Biochemist: An arginine sits in a loop of our target, a bacterial nuclear transport factor 2 family protein, at a site that also offers isoleucines and acidic side chains. The binder is a helical minibinder of 92 residues.

The target sequence is: MLRSEELDLAVDVYFRGIYNCDVTLLDQVFHPASSLFDVDEGVVTVDPYPAWRHIVENRASPASIGQAREEEVLSIDWLSDAAAVVHVRLRVIDSIFVDQLSFVDGPHGWQIVAKVWHLESTL

The starting binder is: MRRPIILVKDHIKVLNQKIEELKKIGPTEVVEDAQELVEEFEELLERFEDIEEMVNEGGDEEEIQELFAEAQEKLEELKAIYKEVMAAAKEQ

How do they meet?

Structural biologist: Binder helix 1 runs along that arginine, Arg59, and the target's Ala60, Ile65 and Ile93. Binder helix 3 meets the target helix bearing His54 and Asn58. All structures and outcomes here are computed predictions, untested by experiment.

Biochemist: What does the first trial, Glu52→Arg in binder helix 2, do?

Structural biologist: It ranks higher than the start and becomes the baseline, the design that later substitutions build on. Glutamate has no lasting partner, whereas arginine forms a salt bridge with target Glu41. A positive charge probably suits this acidic patch better.

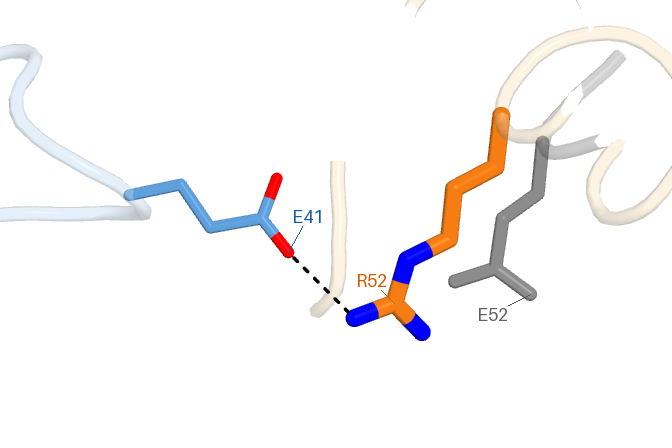
Glu52→Arg beside target Glu41, with the old side chain gray, the new one orange and target residues blue. Dashes in these pictures mark polar contacts in a single prediction; some don't hold up in repeat predictions, and the text doesn't count them.

Biochemist: And Asp10→Glu/Lys79→Leu?

Structural biologist: That pair is inferior by the score. In helix 1, glutamate keeps aspartate's salt bridge to target Arg59 and its contact with Ile93. In helix 3, leucine only grazes target Asn58, which lysine rests against. Either substitution could be responsible.

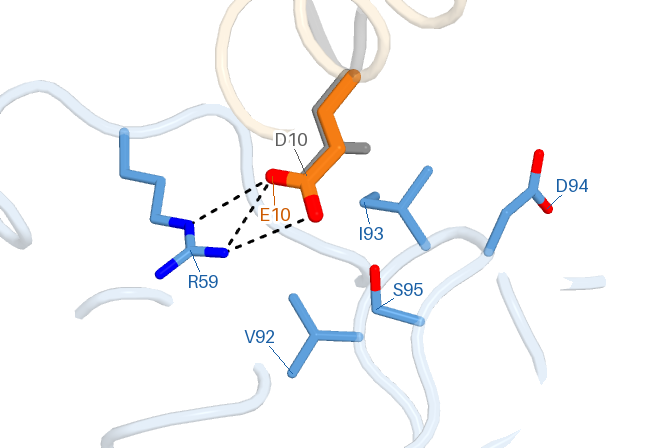
Asp10→Glu with target Arg59 and Ile93.

Biochemist: What about Glu76→Val/Met86→Glu, both in helix 3?

Structural biologist: It ranks far lower. Glu76 hydrogen-bonds to target His54 in the baseline, and Met86 brushes target Ser64. The variant cannot be placed reliably on the target, so its contacts offer no explanation.

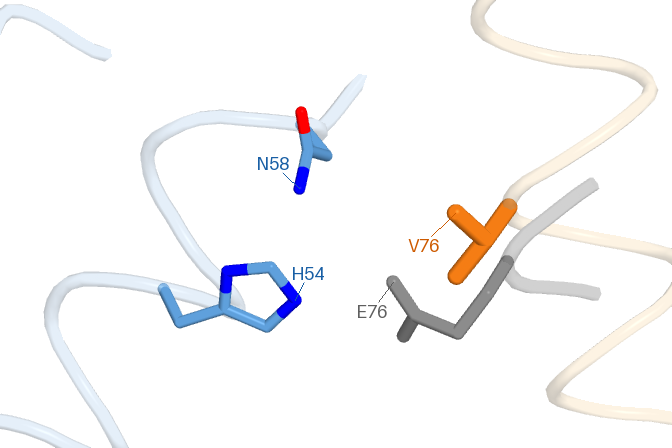
Glu76→Val, overlaid on the baseline pose, near target His54 and Asn58.

Biochemist: How does Lys13→Trp in helix 1 fare?

Structural biologist: It is computed to be unfavorable. Tryptophan lies against target Ile93 and Asp94 but gives up lysine's salt bridge to Asp94. The added nonpolar surface apparently fails to repay the lost charge pair.

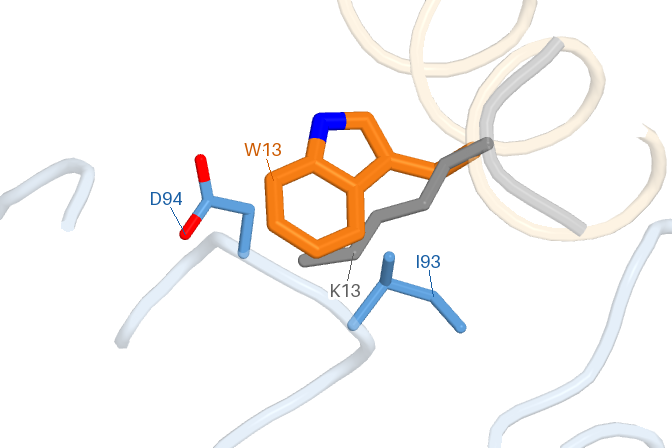
Lys13→Trp with target Ile93 and Asp94.

Biochemist: And Arg2→Lys/Arg3→Tyr, at the start of that helix?

Structural biologist: The ranking is about the same, so the baseline stays. Lys2 keeps the salt bridge to target Asp38 but not the one to Asp40. Tyr3 trades a salt bridge with target Asp47 for packing against Ile55, Arg59 and Trp117, plus a hydrogen bond to Arg59. Binder Arg52 also loses its bridge, so gains and losses may cancel.

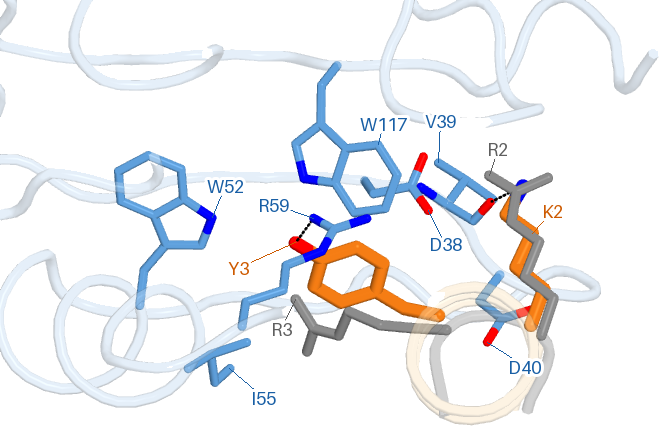
Arg2→Lys/Arg3→Tyr among target Asp38, Asp40, Ile55, Arg59 and Trp117.

Biochemist: What happens with Ile6→Gln/Lys83→Tyr?

Structural biologist: It is far inferior by the score. Originally Ile6 packs against target Leu119, and Lys83 just reaches target Asn58. Making a hydrophobic contact polar could be costly, but no dependable arrangement emerges for this variant, and neither substitution is isolated.

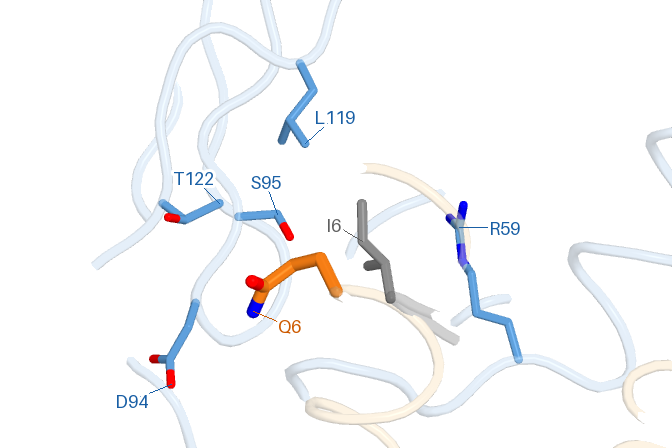
Ile6→Gln near target Ser95 and Leu119.

Biochemist: And Asp10→Met/His11→Ser?

Structural biologist: This trial ranks lower. Methionine adds contacts with target Val92 and Phe97 but forfeits the Arg59 salt bridge. Histidine lies along target Arg59 and Ala60 and hydrogen-bonds to the backbone of Asn58 and Ala60. Serine, probably too short, hardly reaches Ala60.

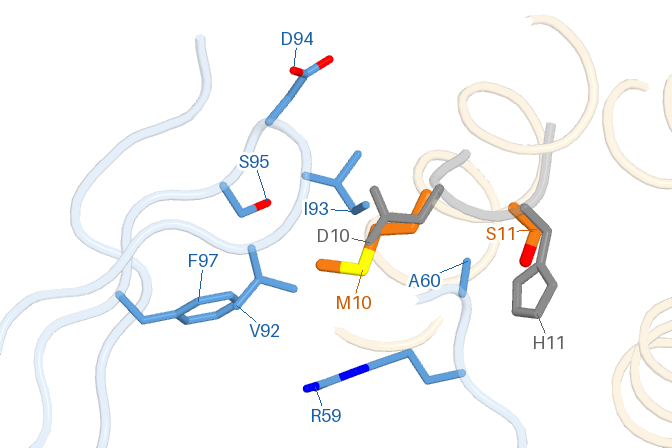
Asp10→Met/His11→Ser with target Arg59, Ala60, Val92, Ile93 and Phe97.

Biochemist: How about His11→Tyr/Asn56→Lys?

Structural biologist: It is computed to be favorable, and both substitutions join the baseline. Tyrosine preserves the ring packing against target Arg59 and Ala60 and the bond to Asn58's backbone, though not to Ala60's. Binder position 56 only skims target Glu41 either way, although lysine may complement its charge. Binder Lys79 also gains bonds to the target backbone, so the credit is hard to assign.

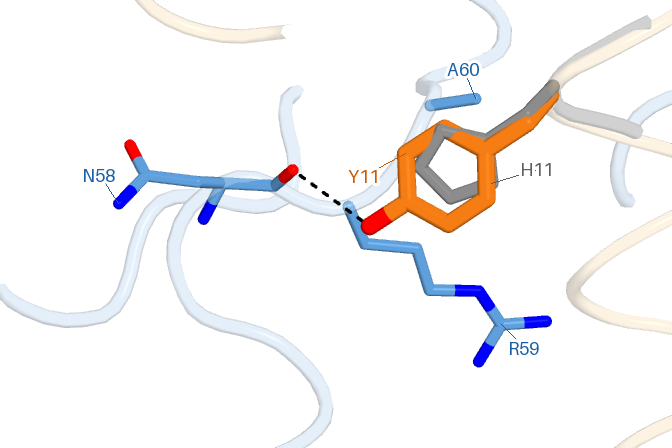
His11→Tyr beside target Asn58, Arg59 and Ala60.

Biochemist: What does Asp10→Glu/Lys83→Leu give?

Structural biologist: A lower rank. Position 10 still meets target Arg59 and Ile93, and position 83 still leans on target Asn58. Binder Lys13 stops packing against target Asp94, but otherwise the contacts explain little.

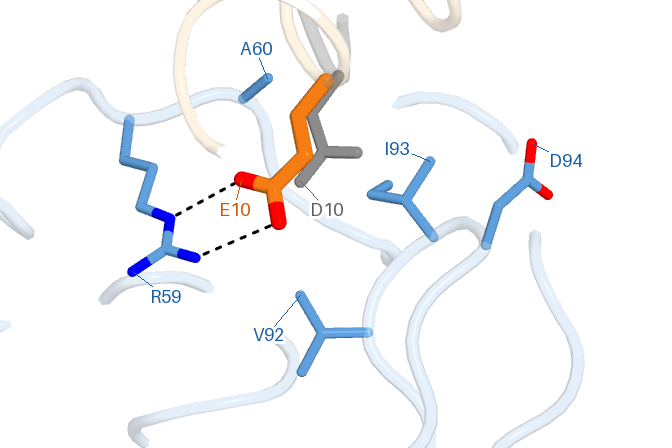
Asp10→Glu near target Arg59, Ile93 and Asp94.

Biochemist: And Gln17→Val/Lys79→Gln?

Structural biologist: The pair is superior by the score and is carried forward. Valine loses a hydrogen bond to the backbone of target Ile65 but still packs against that residue, plausibly a good hydrophobic match. Gln79 gives up lysine's bonds to the backbone of target His54 and Glu57, while binder Lys83 gains one to target Asn58. Binder Asp10 and Glu76 lose polar contacts too, so the gain has no clear explanation.

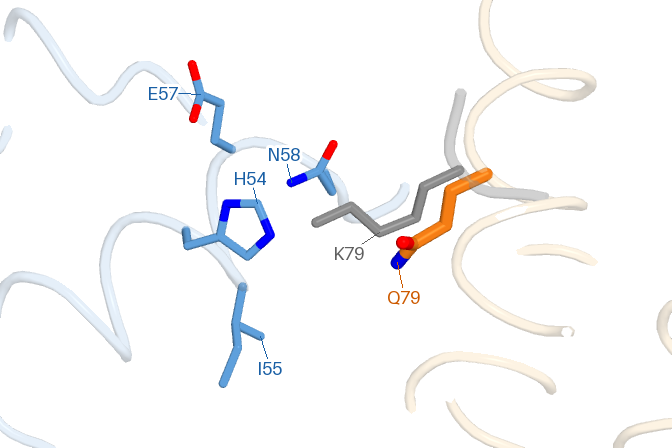
Lys79→Gln with target His54, Glu57 and Asn58.

Biochemist: What about Val14→Leu, within helix 1?

Structural biologist: It is computed to be strongly unfavorable. Valine nestles against target Ala60 and Ile65, whereas leucine leaves Ala60 and reaches Ile93. Binder Arg2 and Leu7 lose contacts as well, suggesting that the extra bulk shifts the helix.

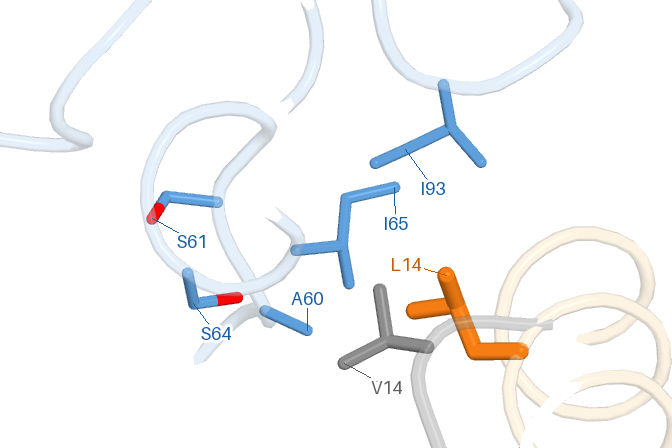
Val14→Leu among target Ala60, Ile65 and Ile93.

Biochemist: How does Tyr11→His/Pro27→Ala compare?

Structural biologist: It ranks higher and becomes the baseline. The restored histidine lies against target Arg59 and Ala60 without tyrosine's bond to the Asn58 backbone, which binder Gln79 now engages. Position 27, in a binder loop, has no persistent target contact before or after. Any effect there is presumably indirect, and this trial does not establish histidine as the better ring.

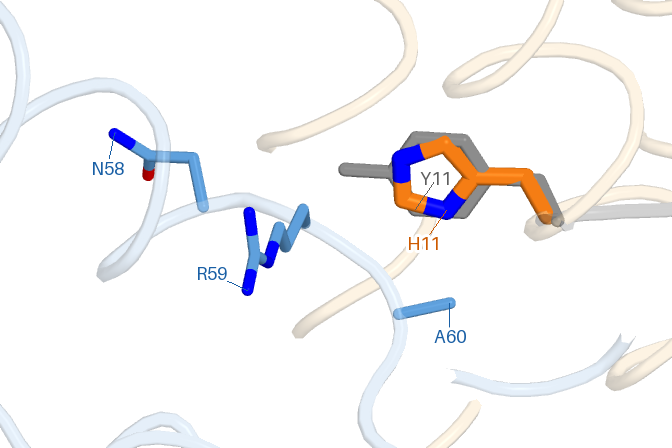
Tyr11→His beside target Asn58, Arg59 and Ala60.

Biochemist: And Glu76→Tyr?

Structural biologist: It is about level by the score and is not kept. Glutamate by now only brushes target His54, and tyrosine finds no steady partner, so there seems little to lose.

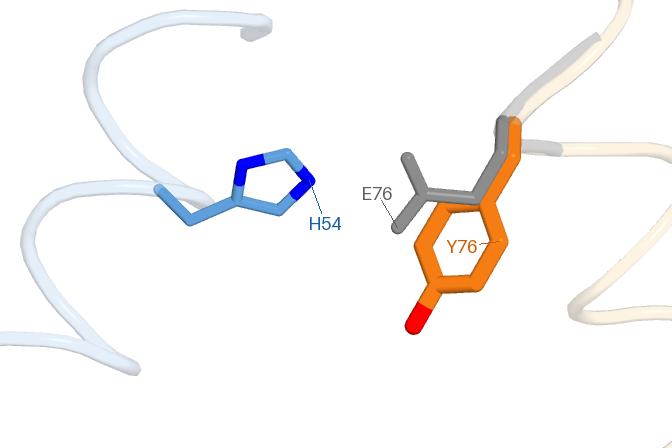
Glu76→Tyr near target His54.

Biochemist: What of Val14→Leu/Glu76→Leu?

Structural biologist: That combination ranks lower. Leu14 keeps target Ala60 and Ile65 this time and adds Ile93, while position 76 stays marginal to target His54. Given its earlier result alone, Leu14 is the likelier cause. More contact need not mean a better fit.

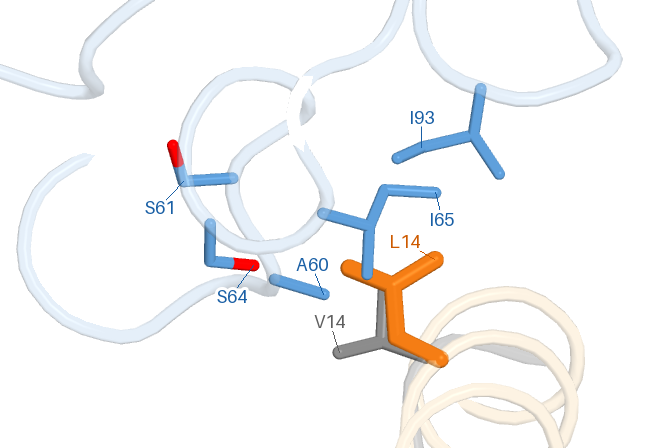
Val14→Leu with target Ala60, Ile65 and Ile93.

Biochemist: And Glu76→His?

Structural biologist: It is computed to be roughly neutral, leaving the baseline as it is. The faint contact with target His54 disappears, consistent with a peripheral position in this design.

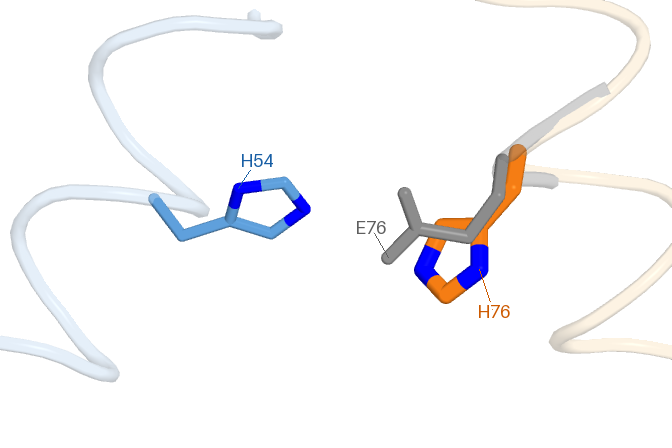
Glu76→His near target His54.

Biochemist: How does Leu7→Glu/His11→Asn do?

Structural biologist: It is inferior by the score. Leu7 packs against target Ile55 and Arg59, and His11 against target Arg59 and Ala60, but their replacements make only glancing contact. Glutamate forms no salt bridge with that arginine, which may serve here mainly as a packing surface.

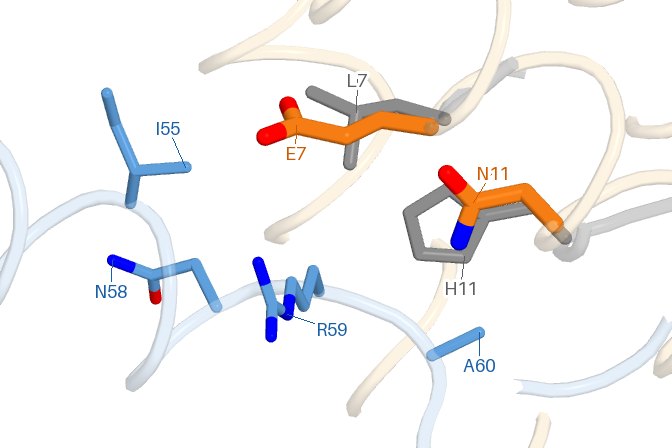
Leu7→Glu/His11→Asn with target Ile55, Arg59 and Ala60.

Biochemist: What about Lys18→Arg, further along helix 1?

Structural biologist: The rank hardly moves, and lysine stays. Its hydrogen bond to the backbone of target Ser64 dwindles to a light touch with arginine, so that bond probably contributes little.

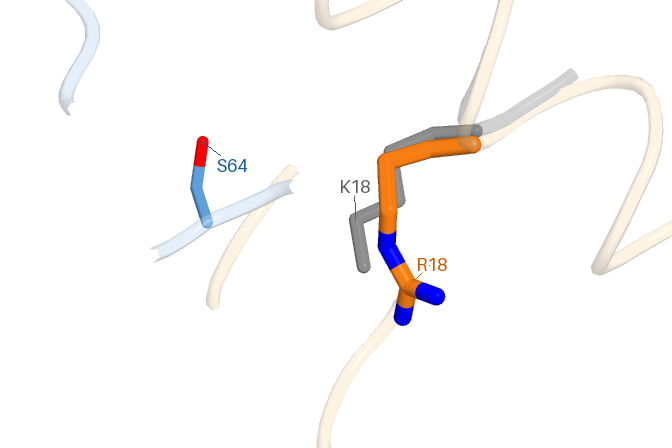
Lys18→Arg beside target Ser64.

Biochemist: And Asp10→Thr/Tyr82→Ser?

Structural biologist: Together they are computed to be unfavorable. Threonine retains the contact with target Ile93, but serine in helix 3 loses tyrosine's packing against target Ala60. The missing ring may matter, although binder Arg2 also loses contacts, including its salt bridge to target Asp38.

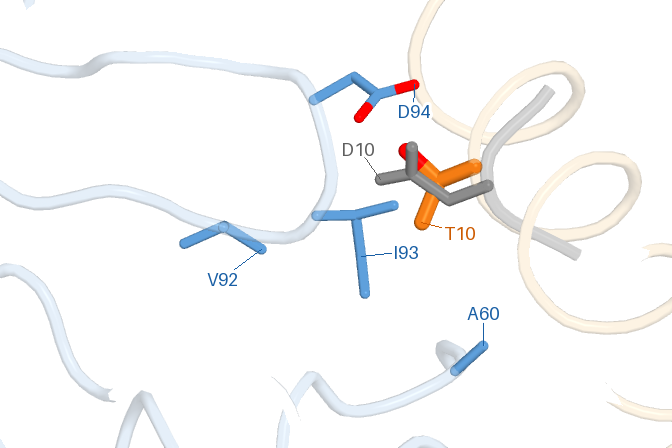
Asp10→Thr near target Val92, Ile93 and Asp94.

Biochemist: What happens with His11→Tyr/Tyr82→Ile?

Structural biologist: It ranks far below the baseline. Tyr11 bonds to the backbone of target Asn58 but leaves Arg59, Ile82 loses target Ala60, and binder Leu7 and Gln79 shed contacts. Since Tyr11 appears in an earlier favorable pair, suspicion falls on position 82, though it is never changed alone.

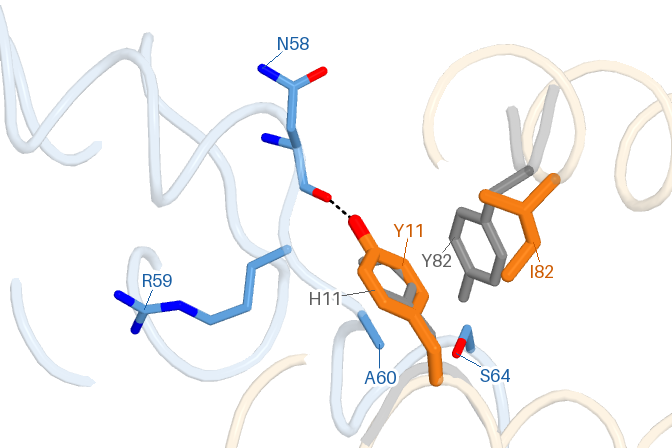
His11→Tyr/Tyr82→Ile with target Asn58, Arg59, Ala60 and Ser64.

Biochemist: Which design is best overall?

Structural biologist: The one carrying Gln17→Val/Pro27→Ala/Glu52→Arg/Asn56→Lys/Lys79→Gln, with histidine back at position 11. It ranks far higher than the start, and its interface is predicted with confidence.

Its sequence is: MRRPIILVKDHIKVLNVKIEELKKIGATEVVEDAQELVEEFEELLERFEDIREMVKEGGDEEEIQELFAEAQEKLEELQAIYKEVMAAAKEQ

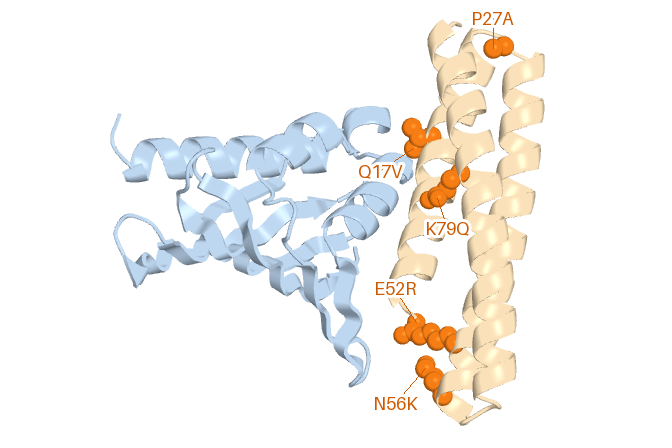
The final complex, with the target pale blue, the binder pale orange and side chains that differ from the start as orange spheres.

Biochemist: So what does this target want from a binder?

Structural biologist: The predictions favor a closely fitted helix 1. That means hydrophobic Ile6 and Leu7 against target Leu119 and Ile55, a ring at position 11 along target Arg59 and Ala60, and compact valines at 14 and 17 against target Ile65. From helix 3, they favor aromatic Tyr82 on target Ala60, with polar Gln79 and Lys83 at target Asn58. Positive side chains meet the target's acids: binder Arg2, Arg3, Lys13 and Arg52 pair with Asp38, Asp47, Asp94 and Glu41, respectively.

Single substitutions give the clearest guidance: prefer arginine to glutamate at binder position 52, and avoid leucine at 14 and tryptophan at 13. Paired substitutions argue more tentatively against polar residues at 6 and 7, replacing Asp10, or removing the rings at 11 and 82. In the final design, position 18 tolerates arginine and position 76 tolerates tyrosine or histidine, with no predicted gain.